The target is a deazaflavin-dependent oxidoreductase of the nitroreductase family, from the Terrabacteria group.

Target sequence: MSDEVATALAQDRVIDITTVGRRTGEPRRIEIWFHRVDGRYYISGTPGRPRDWYANLVAHPEFTFHLKESATADLPATARPVTDPVEREKVLAGLLAPLSEFTSKPGQELEVWVANSPLVEVTFGSRAR

Starting minibinder: SRRLRRQLLEVMDRVAERYEEKYEERSERDEEGRDEANERLFEEMEREMREEARRFIERQPRASGREKRELYREAEQRISDFRNLLN

Folding the sequences together gives this model.
Amino acid sequence: MSDEVATALAQDRVIDITTVGRRTGEPRRIEIWFHRVDGRYYISGTPGRPRDWYANLVAHPEFTFHLKESATADLPATARPVTDPVEREKVLAGLLAPLSEFTSKPGQELEVWVANSPLVEVTFGSRAR
Amino acid sequence: SRRLRRQLLEVMDRVAERYEEKYEERSERDEEGRDEANERLFEEMEREMREEARRFIERQPRASGREKRELYREAEQRISDFRNLLN
């Protein structure tokens, strides 16, 4: 991992991801935030709505994580859905802390995110088989 | 952060709240391709956010040209933030 990539992962927020369409098998590229919580990386979104990117990652966890703010790089990545309620609460509490402007509204409380938000952990690189 | 920045973001957040209800209504149907279906709503929301931001900013008679440019930059950042959270 280069110094530029490590720096971007520590301070950037806006990325693209390219996922495999679960029905079509075709690449699907979108812009999204990623989040750092306790030295780990996550992608999430507001609760209460299903997301194609999440369903795509559940069906095909390997994807491309595209840095585009402080560095430009295409990183092979793997998504792990975070489904355990205890882990979800811990991660989402950390994820939402810097986002209080977005989450002070009715329907955006931590408990609603824990119950209803999409959440994956992102790991980088090609894992041994 | 600055008071005007906070007030601008509050105006824009009220627009987002109206569109969250529309997104929830649309997503009640279990259909593949939901992200593409939501794109029109994103475009409508972004258009309304820009209009409300412009209306707010241009009603600030004591704000300088530089201050207004900064507020417009903040508004565009907020629009990007919402798209990325709603995506």
């Amino acid at each position: 991992m280069s110094d530029e990539v490590a720096t971007a992962l520590a301070q950037d927020r806006v990325i693209d991801i390219t996922t495999v369409g679960r029905r079509t098998g075709e690449p699907r590229r979108i812009e999204i935030w990623f989040h750092r919580v306790d030295g780990r990386y996550y992608i999430s979104g507001t609760p209460g709505r299903p997301r194609d990117w999440y369903a795509n990652l559940v069906a095909h966890p390997e994807f491309t994580f595209h840095l585009k703010e402080s560095a430009t790089a295409d990183l092979p990545a793997t998504a792990r859905p975070v489904t355990d309620p205890v882990e979800r609460e811990k991660v989402l509490a950390g994820l939402l802390a810097p986002l209080s402007e977005f989450t002070s509204k009715p329907g955006q409380e931590l408990e609603v995110w824990v119950a209803n938000s999409p959440l994956v952990e992102v790991t980088f690189g090609s894992r041994a088989r | 952060s600055r008071r005007l920045r906070r007030q601008l973001l509050e105006v824009m957040d009220r627009v987002a709240e109206r569109y969250e209800e529309k997104y929830e209504e649309r997503s009640e149907r279990d259909e593949e391709g939901r992200d593409e279906a939501n794109e029109r709503l994103f475009e409508e929301m972004e258009r309304e956010m820009r209009e409300e931001a412009r209306r707010f900013i241009e009603r600030q008679p004591r704000a300088s040209g530089r201050e207004k440019r900064e507020l417009y930059r903040e508004a565009e950042q907020r629009i990007s933030d919402f798209r990325n959270l709603l995506n």

Every structure and binding effect described here is computed rather than measured.

The first design carries Phe82Ser, in the binder's third helix, and ranks worse than the start. Phe82 only grazes target Phe102 and Lys105, yet with serine the binder cannot be placed reliably. Such light contacts hardly explain the loss, so the ring may help support the binder's own fold. The start remains the parent, the best design so far, on which new mutations are made.

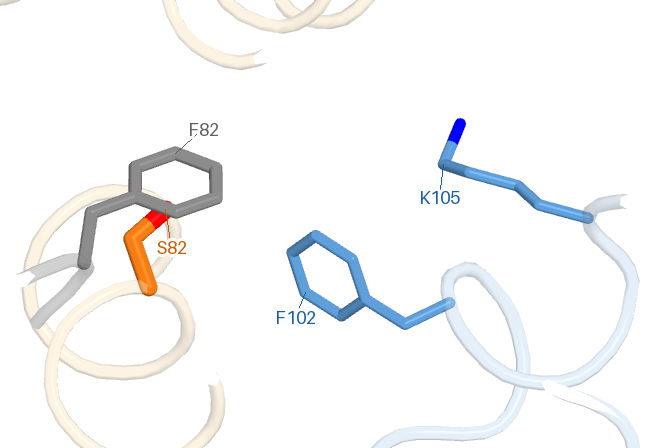
Phe82Ser beside target Phe102 and Lys105, with the old side chain gray, the new one orange and target residues blue. In every panel, a dashed line is a polar contact in that particular model; the text counts only contacts that most of the models share.

Arg5Gly in helix 1 and Ser80Tyr in helix 3 together leave the ranking about level. Glycine gives up a salt bridge to target Glu101, while the tyrosine only brushes target Arg13, Val14 and Trp33. Gains and losses elsewhere may cancel, and neither mutation is kept.

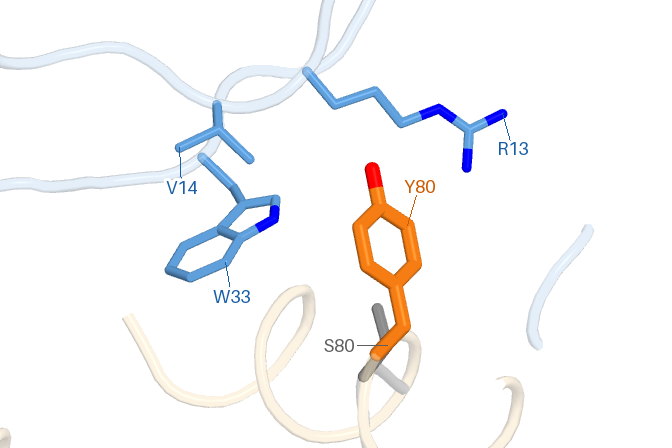
Ser80Tyr near target Arg13, Val14 and Trp33, with the old binder laid onto the new pose.

With Asp81Met and Phe82His, neighbours in helix 3, the predicted effect is positive. Position 81 lies against target Trp33 and Phe102 before and after, and methionine plausibly suits those aromatic rings better than a carboxylate does. His82 keeps the light contacts of Phe82, and binder Ser80 gains a hydrogen bond to target Trp33. The credit cannot be divided, and both mutations enter the new parent.

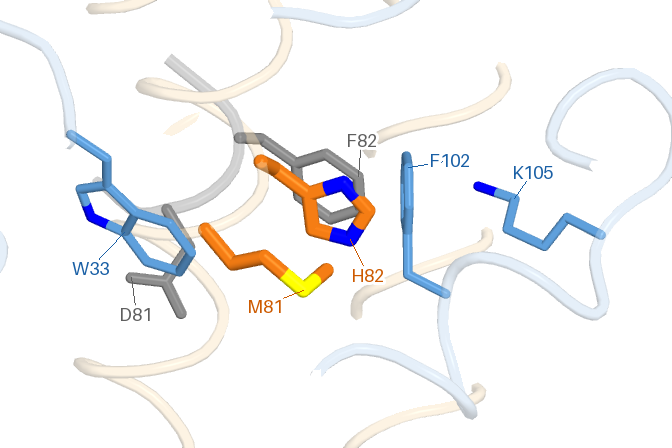
Asp81Met and Phe82His with target Trp33, Phe102 and Lys105.

Combining Glu20Gln with Met81Leu makes no appreciable difference. Gln20, in helix 1, just reaches target Arg49, and leucine covers the same two aromatic rings as methionine, apparently about as well. The parent stands.

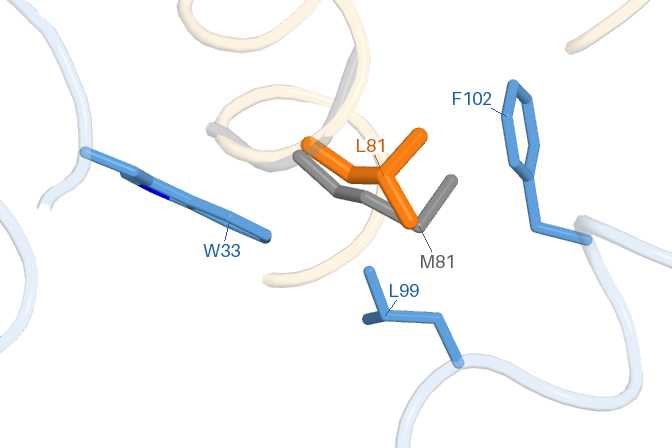
Met81Leu among target Trp33, Leu99 and Phe102.

Tyr23Glu in helix 1, paired with Asp30Lys in the following loop, is also neutral and is not retained. Tyr23 rests against target Arg49, whereas glutamate scarcely meets it and forms no salt bridge despite its opposite charge. Position 30 only skims target Arg23 with either charge.

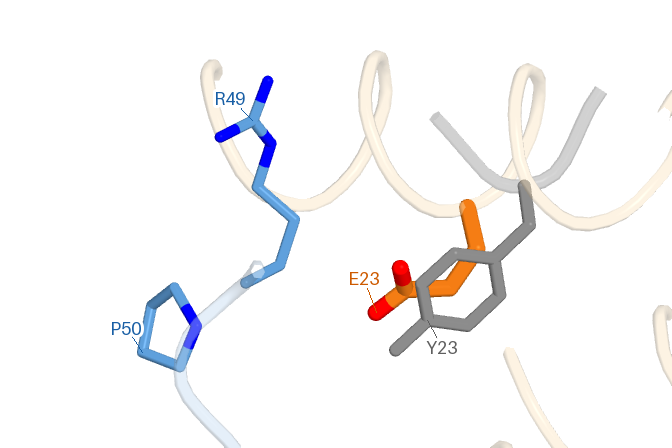
Tyr23Glu beside target Arg49 and Pro50.

The design with Glu32Tyr and Met81Tyr ranks worse and is dropped. In the parent, loop residue Glu32 forms salt bridges with target Arg22 and Arg28 and hydrogen-bonds to the target backbone at Arg22 and Arg23. The mutant has no dependable binding geometry. Losing the acid or crowding target Trp33 and Phe102 with Tyr81 could each be responsible.

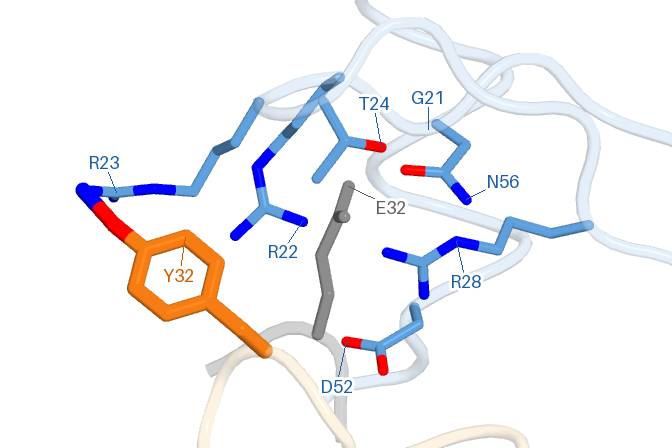
Glu32Tyr with nearby target residues, including Arg22, Arg23 and Arg28.

Met81Thr and Leu86Glu, both in helix 3, rank alongside the parent, which stays. Threonine still lies against target Trp33 and Phe102. Glu86 keeps its backbone hydrogen bonds and adds a salt bridge to target Arg49 and a hydrogen bond to target Thr46. Binder Arg83, however, loses its salt bridge to target Glu31, which may offset the additions.

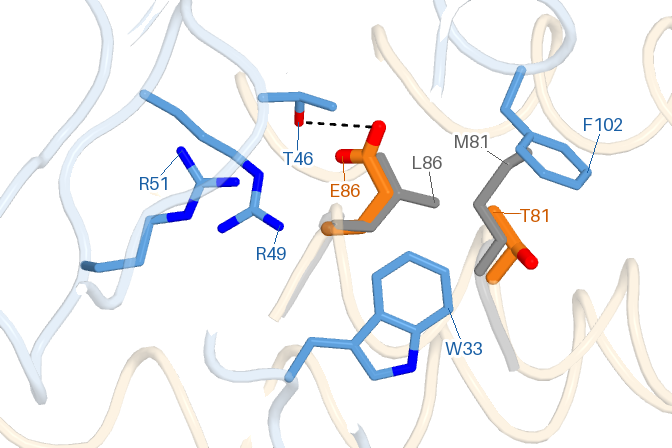
Leu86Glu and Met81Thr with target Trp33, Thr46, Arg49, Arg51 and Phe102.

For Arg34Asp in helix 2 with Leu85Pro in helix 3, the predicted effect is strongly negative. No reliable complex emerges, and either mutation could be at fault. Arg34 forms a salt bridge with target Asp52, which an aspartate would be expected to repel. Leu85 sits against target Trp33 and Phe102 while its backbone hydrogen-bonds to target Thr46 and Arg51, an arrangement proline probably distorts. Both are discarded.

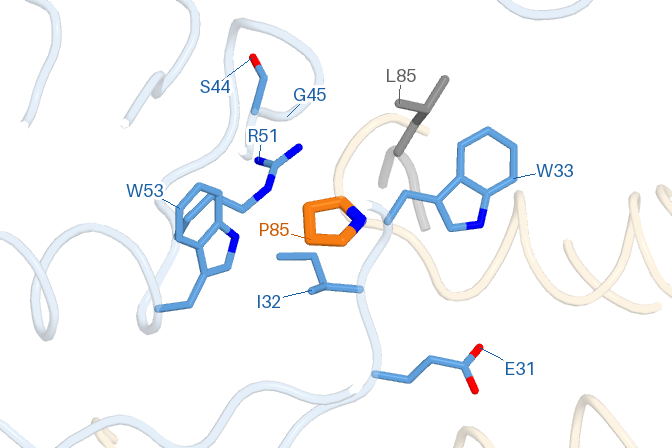
Leu85Pro with surrounding target residues, including Trp33, Arg51 and Trp53.

Glu32Asp with Asn87Tyr, at the binder's C terminus, leaves the ranking essentially unchanged. Asp32 still engages the target's basic patch, now through salt bridges to Arg23 and Arg28, so the shorter acid seems adequate. Tyr87 loses the hydrogen bond to the backbone of target Glu31 but keeps its own backbone bond to target Arg51. Neither is carried forward.

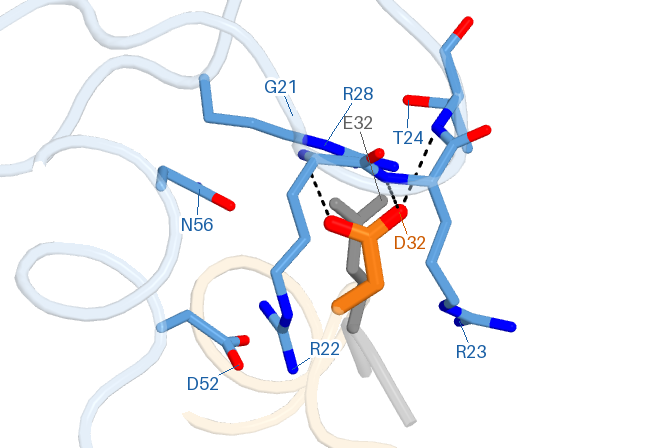
Glu32Asp near target Arg22, Arg23, Thr24 and Arg28.

Met81Ile together with Leu85Trp ranks worse. Isoleucine preserves the contacts of Met81, but Trp85 reaches a different set of target residues, including His35, Leu96, Leu99 and Trp113. Its backbone no longer bonds to target Thr46 or Arg51, and the wider packing apparently does not compensate.

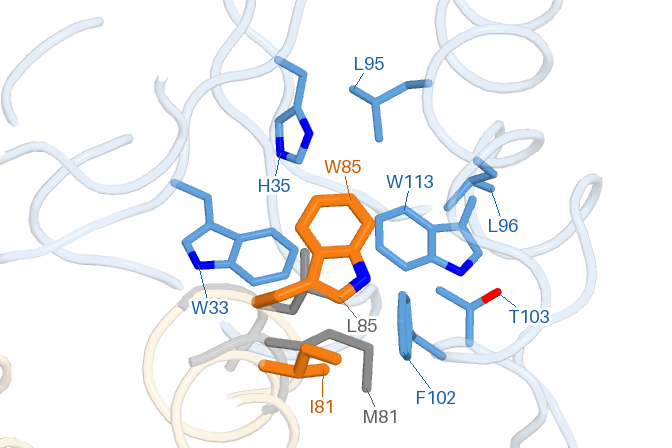
Leu85Trp and Met81Ile among target Trp33, His35, Leu96, Phe102 and Trp113.

Leu85Trp alone, on the same parent, also has a negative predicted effect, so the previous loss need not involve Ile81. Here the backbone bonds of position 85 survive, and the indole meets target Thr46, Phe102, Thr103 and Trp113. Contact with target Trp33 disappears, as does the bond from binder Leu86 to target Arg51. Tryptophan is probably too bulky to seat this end of the helix well.

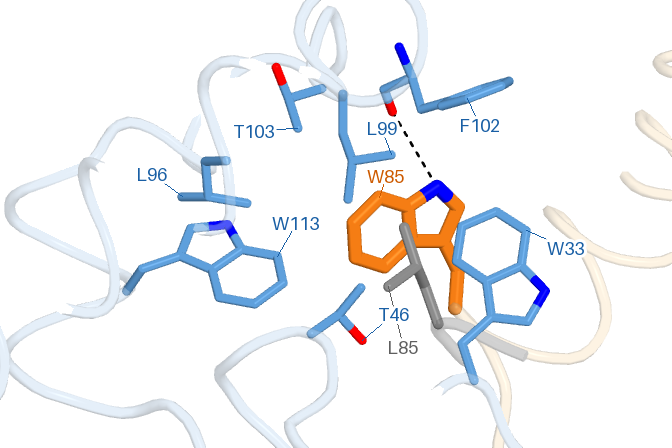
Leu85Trp with target Trp33, Thr46, Phe102, Thr103 and Trp113.

Pairing Glu20Val with Leu85Val gives a worse-ranking design, and Leu85 stays. Position 20 has no persistent target contact either way. Val85 retains the backbone bonds and touches target Thr46 and Phe102, but not Trp33. Its shorter reach and lower helix propensity make it the likelier cause, though it is not tested alone.

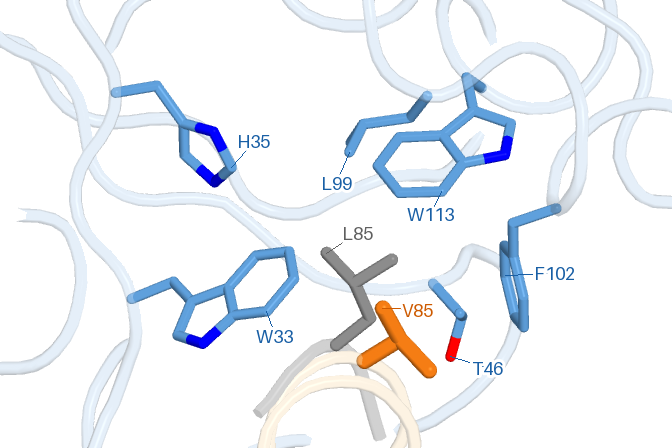
Leu85Val with target Trp33, Thr46, Phe102 and Trp113.

Tyr23Leu ranks far better and becomes the parent. Leucine lies against target Arg49 just as tyrosine does. Binder Ser27 now joins it there, while binder Arg34 loses its packing against target Asp52. A compact hydrophobic residue may fit the arginine's aliphatic stem better than tyrosine or glutamate, but these modest shifts do not explain so large a gain.

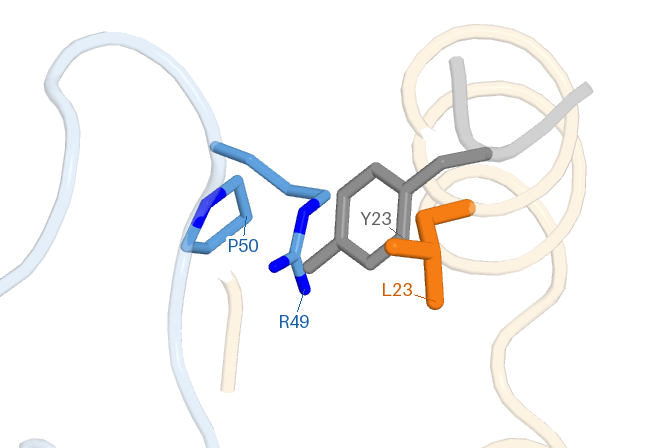
Tyr23Leu beside target Arg49 and Pro50.

The predicted effect of Asn87Trp is strongly negative, and it is rejected. Asn87 hydrogen-bonds to the backbone of target Glu31 and, through its own backbone, to target Arg51 and Trp53. Tryptophan trades these for a backbone bond to target Arg49, and binder Leu23, Asn84 and Leu85 lose contacts too. Since the earlier Tyr87 design tolerates losing the Glu31 bond, this wider disturbance is the more plausible cause.

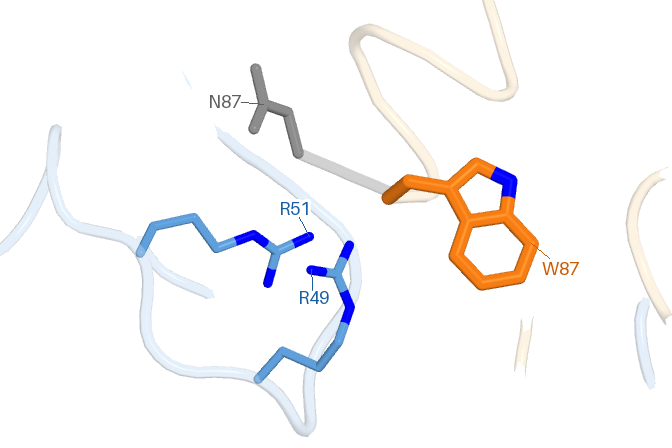
Asn87Trp near target Arg49 and Arg51, with the old binder laid onto the new pose.

With Asn84Ile and Asn87Ser, the design ranks far worse than the parent. Asn84, in helix 3, hydrogen-bonds to target Glu31 and the backbone of target Ile32. Isoleucine still touches that strand but cannot make those bonds, and Ser87 holds only the backbone bond to target Trp53. The loss probably reflects this thinner polar network, though the share of each mutation is unknown.

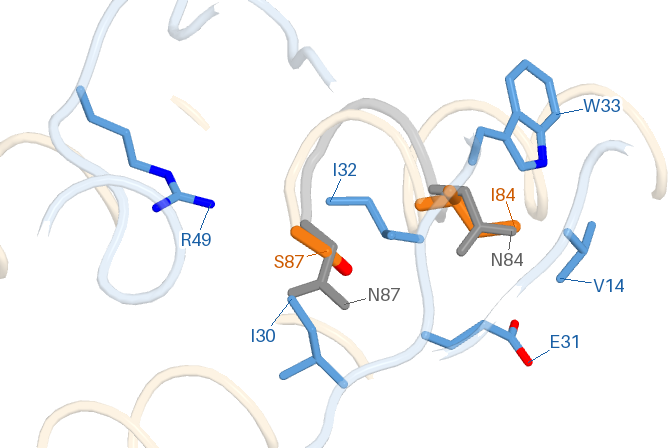
Asn87Ser and Asn84Ile along target Ile30, Glu31, Ile32 and Trp33.

Asp13Trp in helix 1 plus Asn87His ranks worse, leaving the parent in place. Trp13 exchanges a salt bridge with target Lys105 for packing across target Phe102, Lys105 and Gln108. His87 keeps its backbone bonds and touches target Ile30, but loses the bond to target Glu31. Either exchange could be costly.

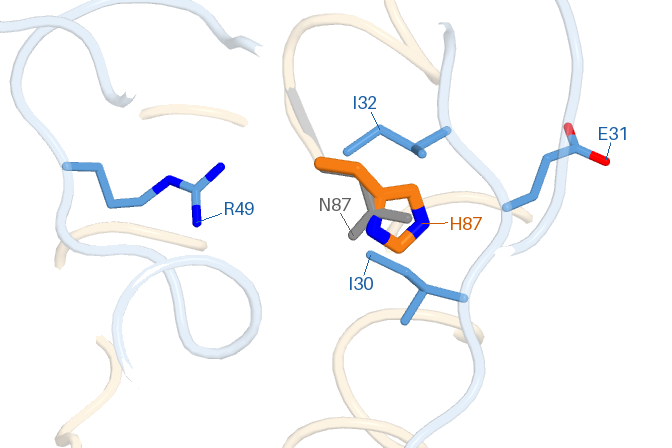
Asn87His with target Ile30, Glu31, Ile32 and Arg49.

Leu9Met in helix 1 and Arg78Ser in helix 3 have a positive predicted effect, and both are kept. Leu9 only grazes target Glu101, whereas Met9 lies along target Phe102, Thr103 and Ser104. Ser78 removes a positive charge near target Lys105 and hydrogen-bonds to the backbone of target Phe102. Binder Arg5 swaps its salt bridge with target Glu101 for a bond to that residue's backbone. Closer packing and reduced repulsion may both help, but they cannot be separated here.

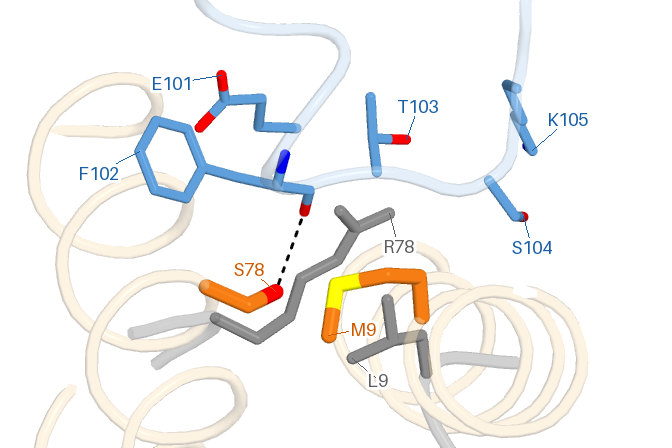
Leu9Met and Arg78Ser beside target Glu101 through Lys105.

This design is the best of the series and ranks far better than the start, carrying Leu9Met, Tyr23Leu, Arg78Ser, Asp81Met and Phe82His.

Final sequence: SRRLRRQLMEVMDRVAERYEEKLEERSERDEEGRDEANERLFEEMEREMREEARRFIERQPRASGREKRELYREAEQSISMHRNLLN

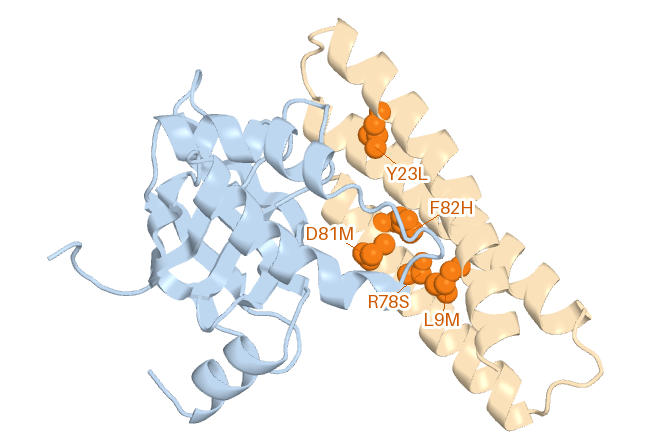
The whole final complex, with the target pale blue, the binder pale orange and side chains that differ from the start as orange spheres.

Against this target, the predictions favor a binder anchored by the end of helix 3. Asparagines at 84 and 87 hydrogen-bond to the target strand at Glu31 and Ile32, while the backbone of residues 85 to 87 engages target Thr46, Arg49, Arg51 and Trp53. Leucine is preferred at 85. Position 81 suits a moderately sized, uncharged side chain such as methionine or leucine against target Trp33 and Phe102, and position 82 appears to need a ring.

Elsewhere, the clearest preference is for leucine at 23, against target Arg49. Paired mutations give more tentative support to methionine at 9 with serine at 78, an acid at 32 facing the target's arginines, Arg34 opposite target Asp52, and Asp13 near target Lys105. The predictions disfavor tryptophan at 85 or 87 and serine at 82 and, less certainly, proline or valine at 85, isoleucine at 84, serine or histidine at 87 and tyrosine at 81.